# Fitting an antibody Fv to an acidic face of a DUF4259 protein

An aspartate on a helix was the landmark of this site, with more acidic side chains and several hydrophobic ones around it. It belonged to a DUF4259 domain-containing protein from Pirellulaceae, and the binder was an antibody Fv. All structures and binding effects here were computed, and none has been tested by experiment.

Target sequence, possibly one domain of the protein: MGAWGYEIFDNDTACDWLDSLTVCDDLSWIETTLETSINAEDHLDVDQASEALAACEAIAHLRGRPGLHEASLDQLNRWVDRHKHLNTDHLVPLATQALARITSDDCQLKQQWQQTDQFEQWVATVEDVGRRIV

Starting Fv: VH: QVQLLESGGGLVQPGRSLRLSCAASGFTLDRRSMHWVRQPPGKGLEWVSGSWPYGSPTVYADSVKGRFTISRDSAKNSLHLQMNSLRVEDTALYYCAKRKRKLSSDGLLERFFDIWGQGTMVTVSS VL: AIRMTQSPSSLSASVGDRVTITCRASQSVYKDLNWYQQKPGKAPNLLIYAASSLQSGVPSRFSGSGSGTDFTLTISSLQPEDFATYYCQQVDRVPYTFGGGTKVEIK

Modelled complex:
Amino acid sequence: MGAWGYEIFDNDTACDWLDSLTVCDDLSWIETTLETSINAEDHLDVDQASEALAACEAIAHLRGRPGLHEASLDQLNRWVDRHKHLNTDHLVPLATQALARITSDDCQLKQQWQQTDQFEQWVATVEDVGRRIV
Amino acid sequence: QVQLLESGGGLVQPGRSLRLSCAASGFTLDRRSMHWVRQPPGKGLEWVSGSWPYGSPTVYADSVKGRFTISRDSAKNSLHLQMNSLRVEDTALYYCAKRKRKLSSDGLLERFFDIWGQGTMVTVSS
Amino acid sequence: AIRMTQSPSSLSASVGDRVTITCRASQSVYKDLNWYQQKPGKAPNLLIYAASSLQSGVPSRFSGSGSGTDFTLTISSLQPEDFATYYCQQVDRVPYTFGGGTKVEIK
């Protein structure tokens, strides 16, 4: 995975996830992404966690609470504008469960960030999107 | 060393089927958006179909919807186009194309076809 | 589907001329517009992406401008190797439609 920072879309996996979102006409890509992370066996890998964080940010956008660093994401904003009429209440518990997996000791993305000087910034990013979903 | 190589073209009669293949080397297509673009002789480019990773819907141009099916073979690292009920209008050079994306500092997901194969010719004629 | 209307369909020009090709989308495609060059017997080559960003290795005489529905490709001083067909393509939403092409021929 190519990554250039600790923000949610500072990596190739999240950007590829957004690209796939742009061809979806409903919430199913978001739902599938979160369910994959919740149901991952043994470990949550780096790509699954990165995709789940992107999905959480999409939910935050749909609920009118985009992150400071994500508010300028043009294709996400356009997709959200087209789908803001959809009910997102069922996504909140899914995202909460996914974030619990992402912050768990079995998450390989967390393990990677723990090895860096930027771990606390990454944790703050994850906690921030979690606050913006509810 | 990124390459796409199409095969499976040929001369067929209207109403028949062909299956095109596109072998990818120098990258795994599993996480890539992959596309077919065709060009009738002496005419312009026409986007035909796209496949996005992770079970996203496949998408087709209206002119081929219901007749063509795009698919992937992860084991062979290849893209395929099954073409059924072929028509004279389907006569074209068929390109396989890889789509690249970049995220700009302004938050724009910049998307473009950066790698194209050489194409495989499909001729539909009586 | 978004219709892409490219003008002119062909033009004749001399080496050194400034060439302008336009592309109009039936709906806003924002900046999600690419330009390709194609020579006979070859696959298309990307020139410009995101309306105005020059692809690596493309000479600086090529430039793109526009957003929304109206886009322009400019070749500031035509060179012998620029005689080719040029296509715009929108990538805002599927199907990713191309313009009809502009053939640039030697005068």

The prefixes H: and L: mark the binder's heavy and light chains, and unprefixed residues belong to the target. Numbering is sequential along each chain and follows no antibody scheme.

In the starting model, the landmark, Asp19, met H:Trp52 of CDR-H2 and H:Arg99, H:Leu109 and H:Arg111 of CDR-H3. H:Arg101 paired with Asp12 and Asp16, and H:Arg31 with Asp47, while light-chain aspartates faced Arg78. Each step was compared with the baseline, the best design up to that point.

## Step 1: H:L108F and H:L109I

H:L108F with H:L109I was a probable impairment of predicted binding. In CDR-H3, H:Phe108 touched Gln75 as well as the leucine's old partner, Asp74. H:Ile109 kept Leu18 and Gln75 but no longer packed against Asp19, perhaps because it branches closer to the backbone. Elsewhere, H:Leu103 lost Leu73, and L:Asp32 lost its hydrogen bond to Gln75. Either replacement could have been responsible, and both were dropped.

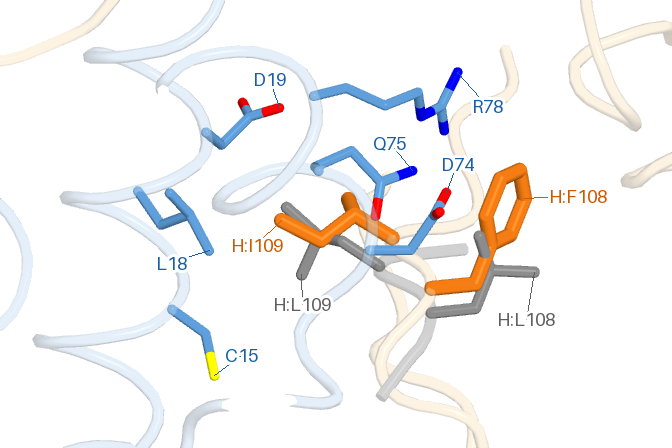
H:L108F and H:L109I with Leu18, Asp19, Asp74 and Gln75, showing old side chains in gray, new ones in orange and target residues in blue. Each close-up shows one of several predicted models, with close polar atoms joined by dashes; the text follows the consensus of the predictions, so the two can differ.

## Step 2: H:L103Y

In the models, H:L103Y appeared to compromise binding severely. This CDR-H3 leucine had rested against Cys15 and Leu73, whereas the tyrosine variant could not be placed reliably on the target. A bulky ring with a polar tip may have suited that hydrophobic patch poorly. Leucine stayed.

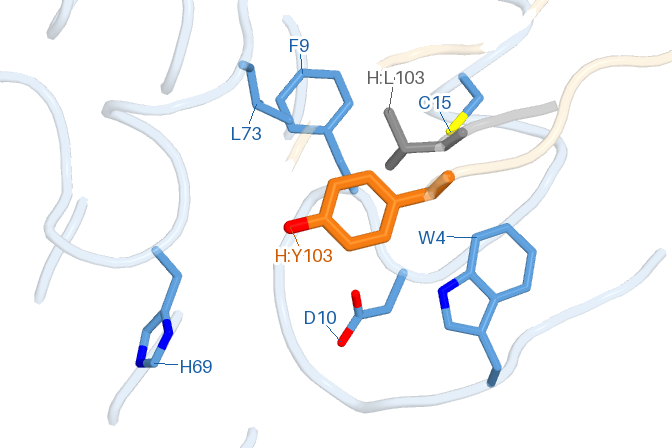
H:L103Y with Trp4, Phe9, Cys15 and Leu73.

## Step 3: H:R99I, H:D106G and H:L108S

With H:R99I, H:D106G and H:L108S, all in CDR-H3, the baseline was predicted to be far outperformed. H:Ser108 hydrogen-bonded to Asp74, plausibly a better partner for a carboxylate than leucine. H:Gly106 only grazed Ser72, as the aspartate had, but removed a negative charge near an acidic target. H:Ile99 gave up the salt bridge to Asp19 and found no lasting contact. No replacement could be credited alone, and all three entered the baseline.

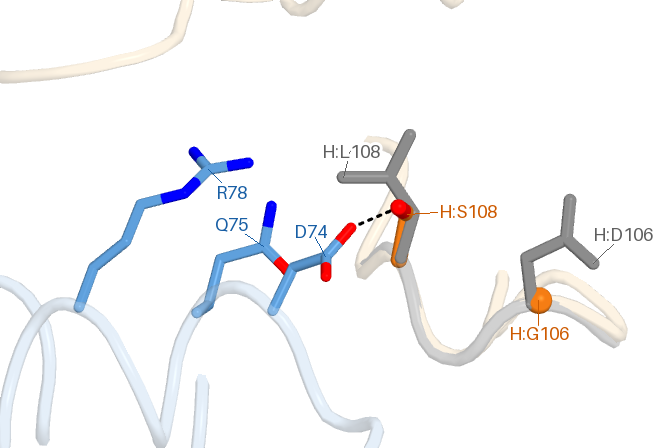
H:L108S and H:D106G with Asp74, Gln75 and Arg78.

## Step 4: H:R32L, H:L103F and H:S108A

The model rated H:R32L, H:L103F and H:S108A together a probable severe impairment. No dependable complex emerged. The replacements removed a CDR-H1 charge that had brushed Asp16, put another ring at H:103, and deleted the hydroxyl that bonded to Asp74. The ring was a suspect after step 2, but the effects could not be separated. The baseline stood.

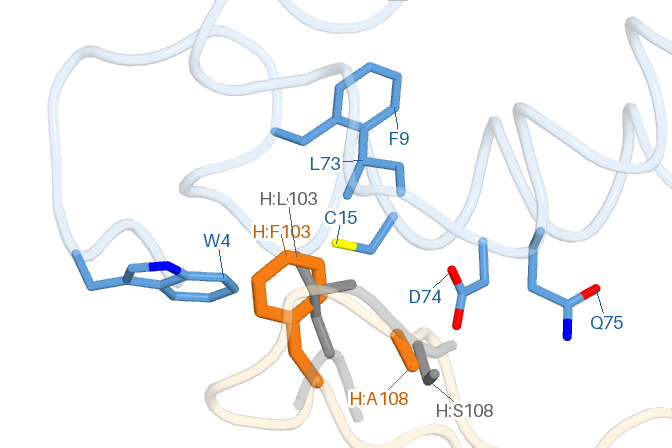
H:L103F and H:S108A with Cys15, Leu73, Asp74 and Gln75.

## Step 5: L:D32E

L:D32E appeared neutral for predicted binding. The longer CDR-L1 acid kept the salt bridge to Arg78 and restored the hydrogen bond to Gln75, which had lapsed in step 3. Either acid seemed adequate opposite the arginine, and aspartate was retained.

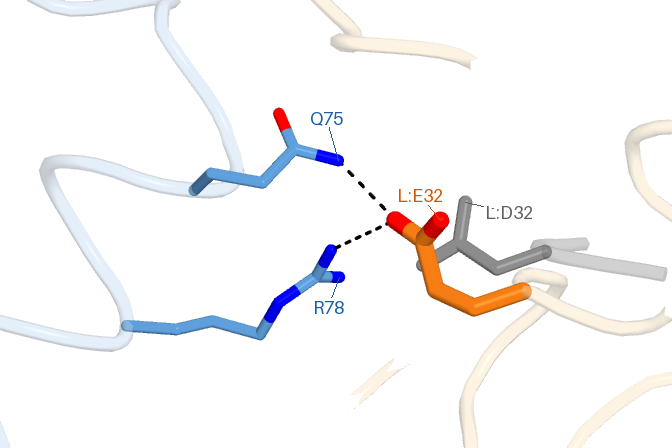
L:D32E with Gln75 and Arg78.

## Step 6: H:P53V

With H:P53V, the baseline was outperformed as a predicted binder. The CDR-H2 proline had scarcely reached Ser20, whereas valine packed against Asp16, which H:Arg101 stopped packing against. Valine may have filled this space better, or removing proline's ring may have eased the loop backbone. The replacement was carried forward.

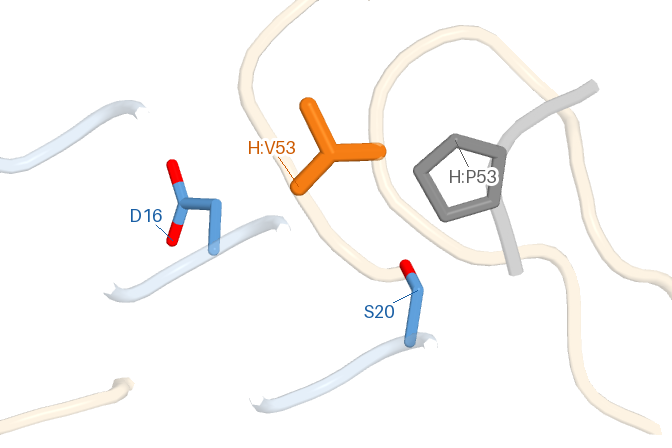
H:P53V with Asp16 and Ser20.

## Step 7: H:P57I and H:G107D

H:P57I with H:G107D was a probable wash in the models. In CDR-H2, H:Ile57 covered Ser20, Val23 and Trp29 just as proline had. In CDR-H3, H:Asp107 kept the backbone hydrogen bond with Asp74, added a hydrogen bond to Ser72, and packed against Ser72 and Leu73. Meanwhile H:Trp52 lost a hydrogen bond to Asp19, so gains and losses may have cancelled. Neither replacement was kept.

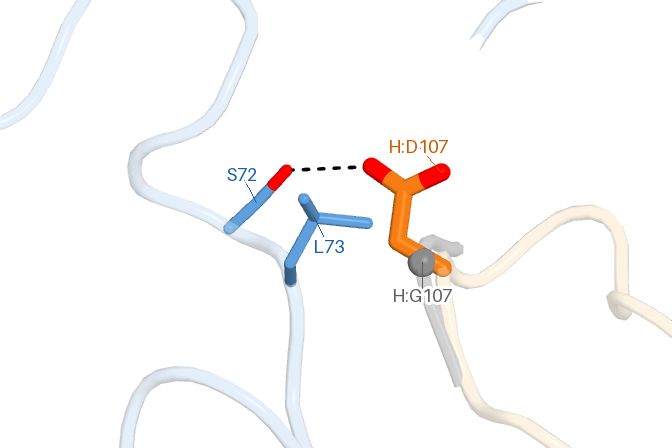
H:G107D with Ser72 and Leu73.

## Step 8: H:V59W

As modelled, H:V59W appeared to leave binding unchanged. Like valine, the CDR-H2 tryptophan lay against Val23, and it also hydrogen-bonded to that residue's backbone. H:Trp52 again lost its bond to Asp19, possibly offsetting the gain. Valine remained.

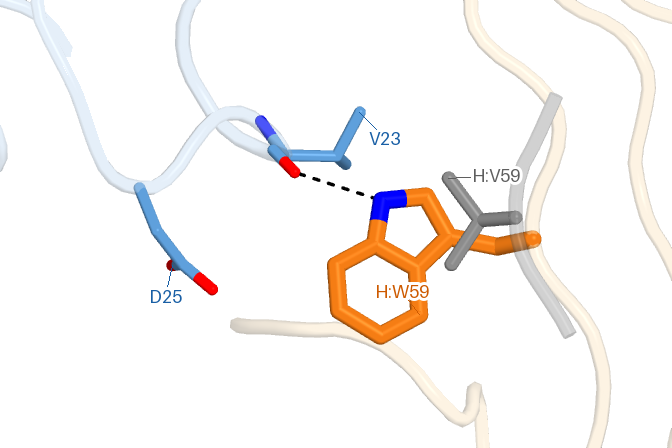
H:V59W with Val23 and Asp25.

## Step 9: H:S56T

H:S56T matched the baseline in predicted binding. Both serine and threonine only skimmed Ser20 and Trp29, so the extra methyl group in CDR-H2 probably had little to do. Nearby, H:Tyr54 gained packing against Trp29 and Glu51, while H:Trp52 lost its bond to Asp19. Serine stayed.

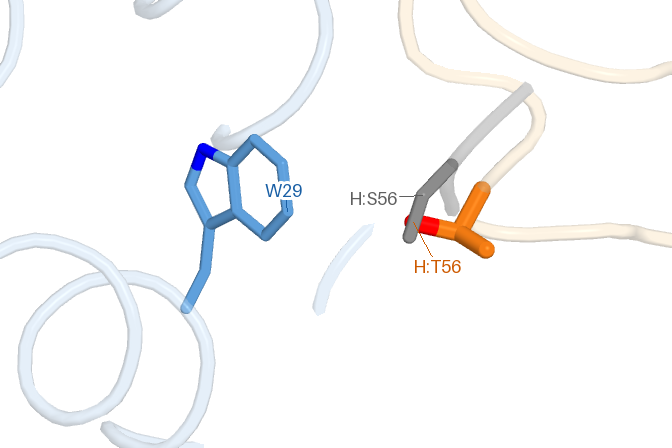
H:S56T with Trp29.

## Step 10: H:L103I and H:S108F

H:L103I with H:S108F was predicted to be a severe impairment. H:Ile103 still reached Cys15 and Leu73, but H:Phe108 exchanged the hydrogen bond to Asp74 for packing against Asp74 and Gln75. H:Arg101 also lost its salt bridge to Asp12, although H:Arg32 gained one to Asp16. A nonpolar ring against a carboxylate was a plausible liability, as in step 1, though isoleucine's shape may also have mattered. Both were discarded.

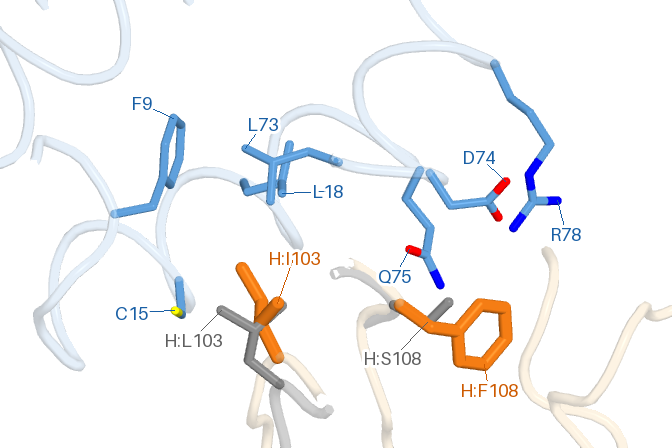
H:L103I and H:S108F with Cys15, Leu73, Asp74 and Gln75.

## Step 11: H:I99K and H:E110L

In the models, H:I99K with H:E110L appeared to boost binding. Lysine restored a salt bridge from H:99 to Asp19. H:Trp52 gained a hydrogen bond to the Asp19 backbone, while H:Arg111 lost one to Thr22. Neither glutamate nor leucine at H:110 made a stable target contact, but removing an acid from CDR-H3 may have reduced repulsion. The pair joined the baseline, their separate contributions unknown.

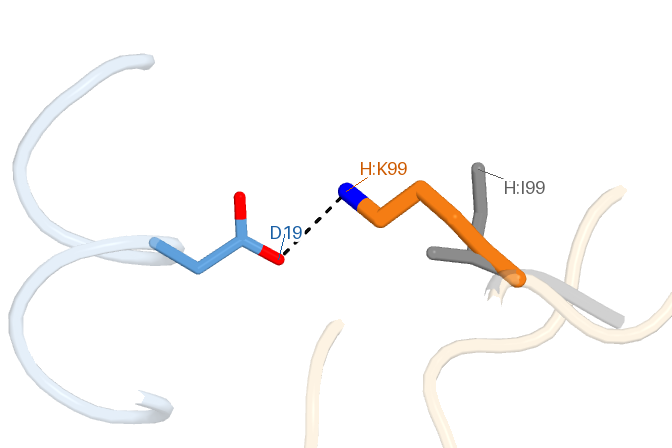
H:I99K with Asp19.

## Step 12: H:S56D and H:S108G

Against H:S56D with H:S108G, the baseline remained the better predicted binder. Glycine lacked the hydroxyl for Asp74 and hardly met Asp74 or Gln75. H:Asp56 stayed at the fringe of Ser20 and Trp29 but added negative charge. Either cost could have outweighed the new hydrogen bond from H:Tyr54 to Glu51.

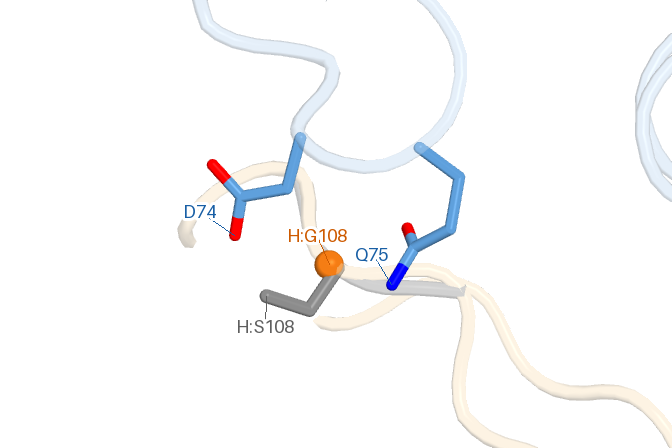
H:S108G with Asp74 and Gln75.

## Step 13: H:R111F

H:R111F was a probable wash for modelled binding. The CDR-H3 phenylalanine kept the packing against Asp19 but gave up the salt bridge, and H:Trp52 lost its bond to the Asp19 backbone. The contacts did not explain this tolerance, though H:Lys99 may have supplied enough countercharge. Arginine was kept.

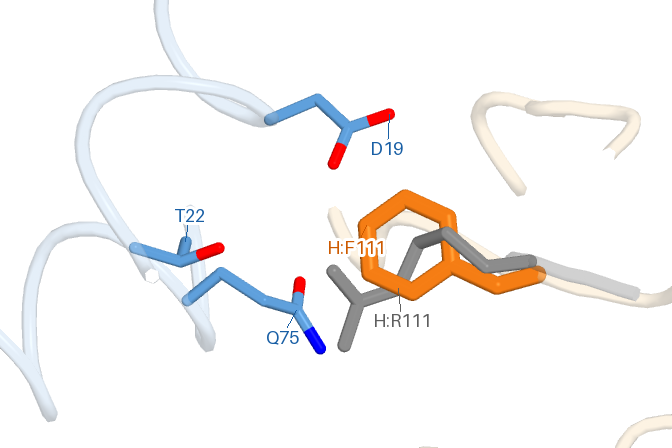
H:R111F with Asp19, Thr22 and Gln75.

## Step 14: H:V59I, H:L109S and L:Y96Q

In the predictions, H:V59I, H:L109S and L:Y96Q appeared to compromise binding severely. The Fv's position on the target became uncertain. H:Val59 had touched Val23, and L:Tyr96 in CDR-L3 had only brushed Asp19 and Val23. H:Leu109 had packed against Leu18, Asp19 and Gln75, making its loss to a small polar serine the likeliest cause, though this was not isolated. None was adopted.

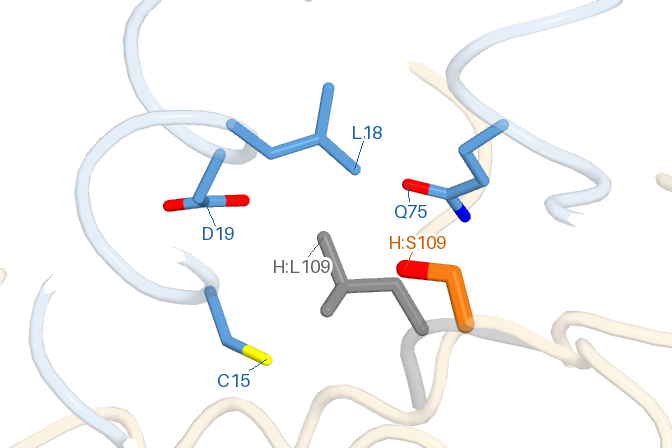
H:L109S with Cys15, Leu18, Asp19 and Gln75.

## Step 15: H:V53I, H:L109R and L:D32R

Against H:V53I, H:L109R and L:D32R, the baseline was by far the better predicted binder. H:Ile53 kept Asp16 and added Trp29. H:Arg109 touched Cys15 but lost all of leucine's contacts, including the backbone hydrogen bond to Gln75. L:Arg32 paired with Asp74, yet now set a positive charge beside Arg78. H:Gly107 and H:Ser108 also lost their hydrogen bonds to Asp74. Even on an acidic target, misplaced arginines seemed costly, and the baseline stood.

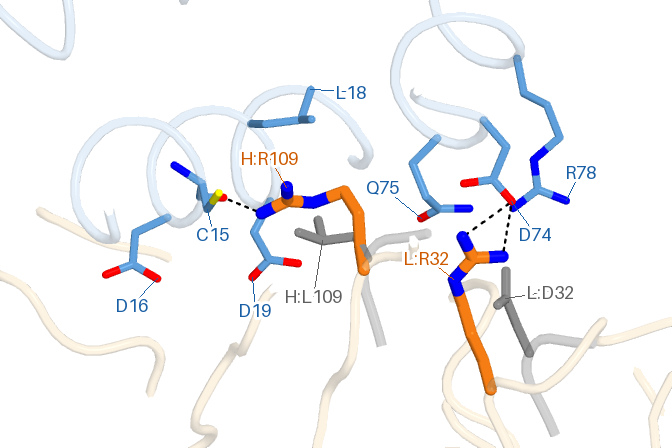
H:L109R and L:D32R with Cys15, Leu18, Asp19, Asp74, Gln75 and Arg78.

## The best design

The best design came from step 11 and differed from the start by H:P53V, H:R99K, H:D106G, H:L108S and H:E110L. It was predicted to bind far better than the starting Fv, with a confidently modelled interface.

Final Fv: VH: QVQLLESGGGLVQPGRSLRLSCAASGFTLDRRSMHWVRQPPGKGLEWVSGSWVYGSPTVYADSVKGRFTISRDSAKNSLHLQMNSLRVEDTALYYCAKKKRKLSSGGSLLRFFDIWGQGTMVTVSS VL: AIRMTQSPSSLSASVGDRVTITCRASQSVYKDLNWYQQKPGKAPNLLIYAASSLQSGVPSRFSGSGSGTDFTLTISSLQPEDFATYYCQQVDRVPYTFGGGTKVEIK

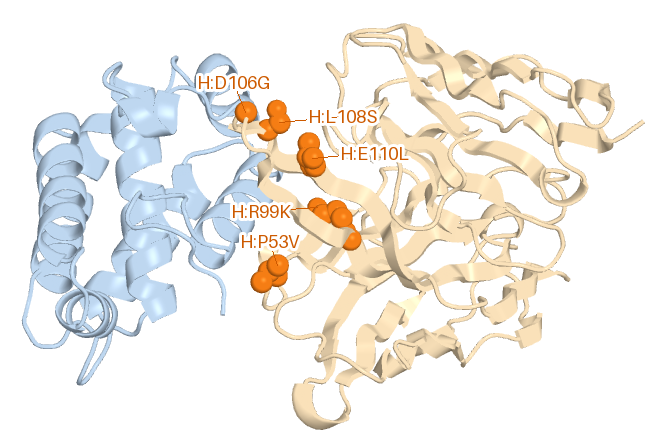
The final complex, with the target in pale blue, the binder in pale orange and side chains that differ from the start as orange spheres.

## What this target wanted

The predictions favored positive charge facing the acidic helix, with H:Lys99 at Asp19 and H:Arg101 at Asp12 and Asp16, while the charge at H:111 was dispensable. They favored leucine at H:103 against Cys15 and at H:109 against Leu18, Asp19 and Gln75. A small hydrogen-bond donor at H:108 seemed to suit Asp74, alongside the backbone of H:107. Several of these preferences rested on combined replacements, and H:Arg101 was never varied.

In CDR-H2, the models favored valine at H:53 against Asp16, beside the unvaried H:Trp52 on Asp19, Ser20 and Val23. Positions H:56, H:57 and H:59 tolerated some change without predicted gain. Arg78 was best met by acids, with L:Asp92 joined by aspartate or glutamate at L:32.

The predictions argued against aromatic rings at H:103 or H:108, small polar or charged side chains at H:109, positive charge beside Arg78 and, more tentatively, heavy-chain acids with no partner on the target.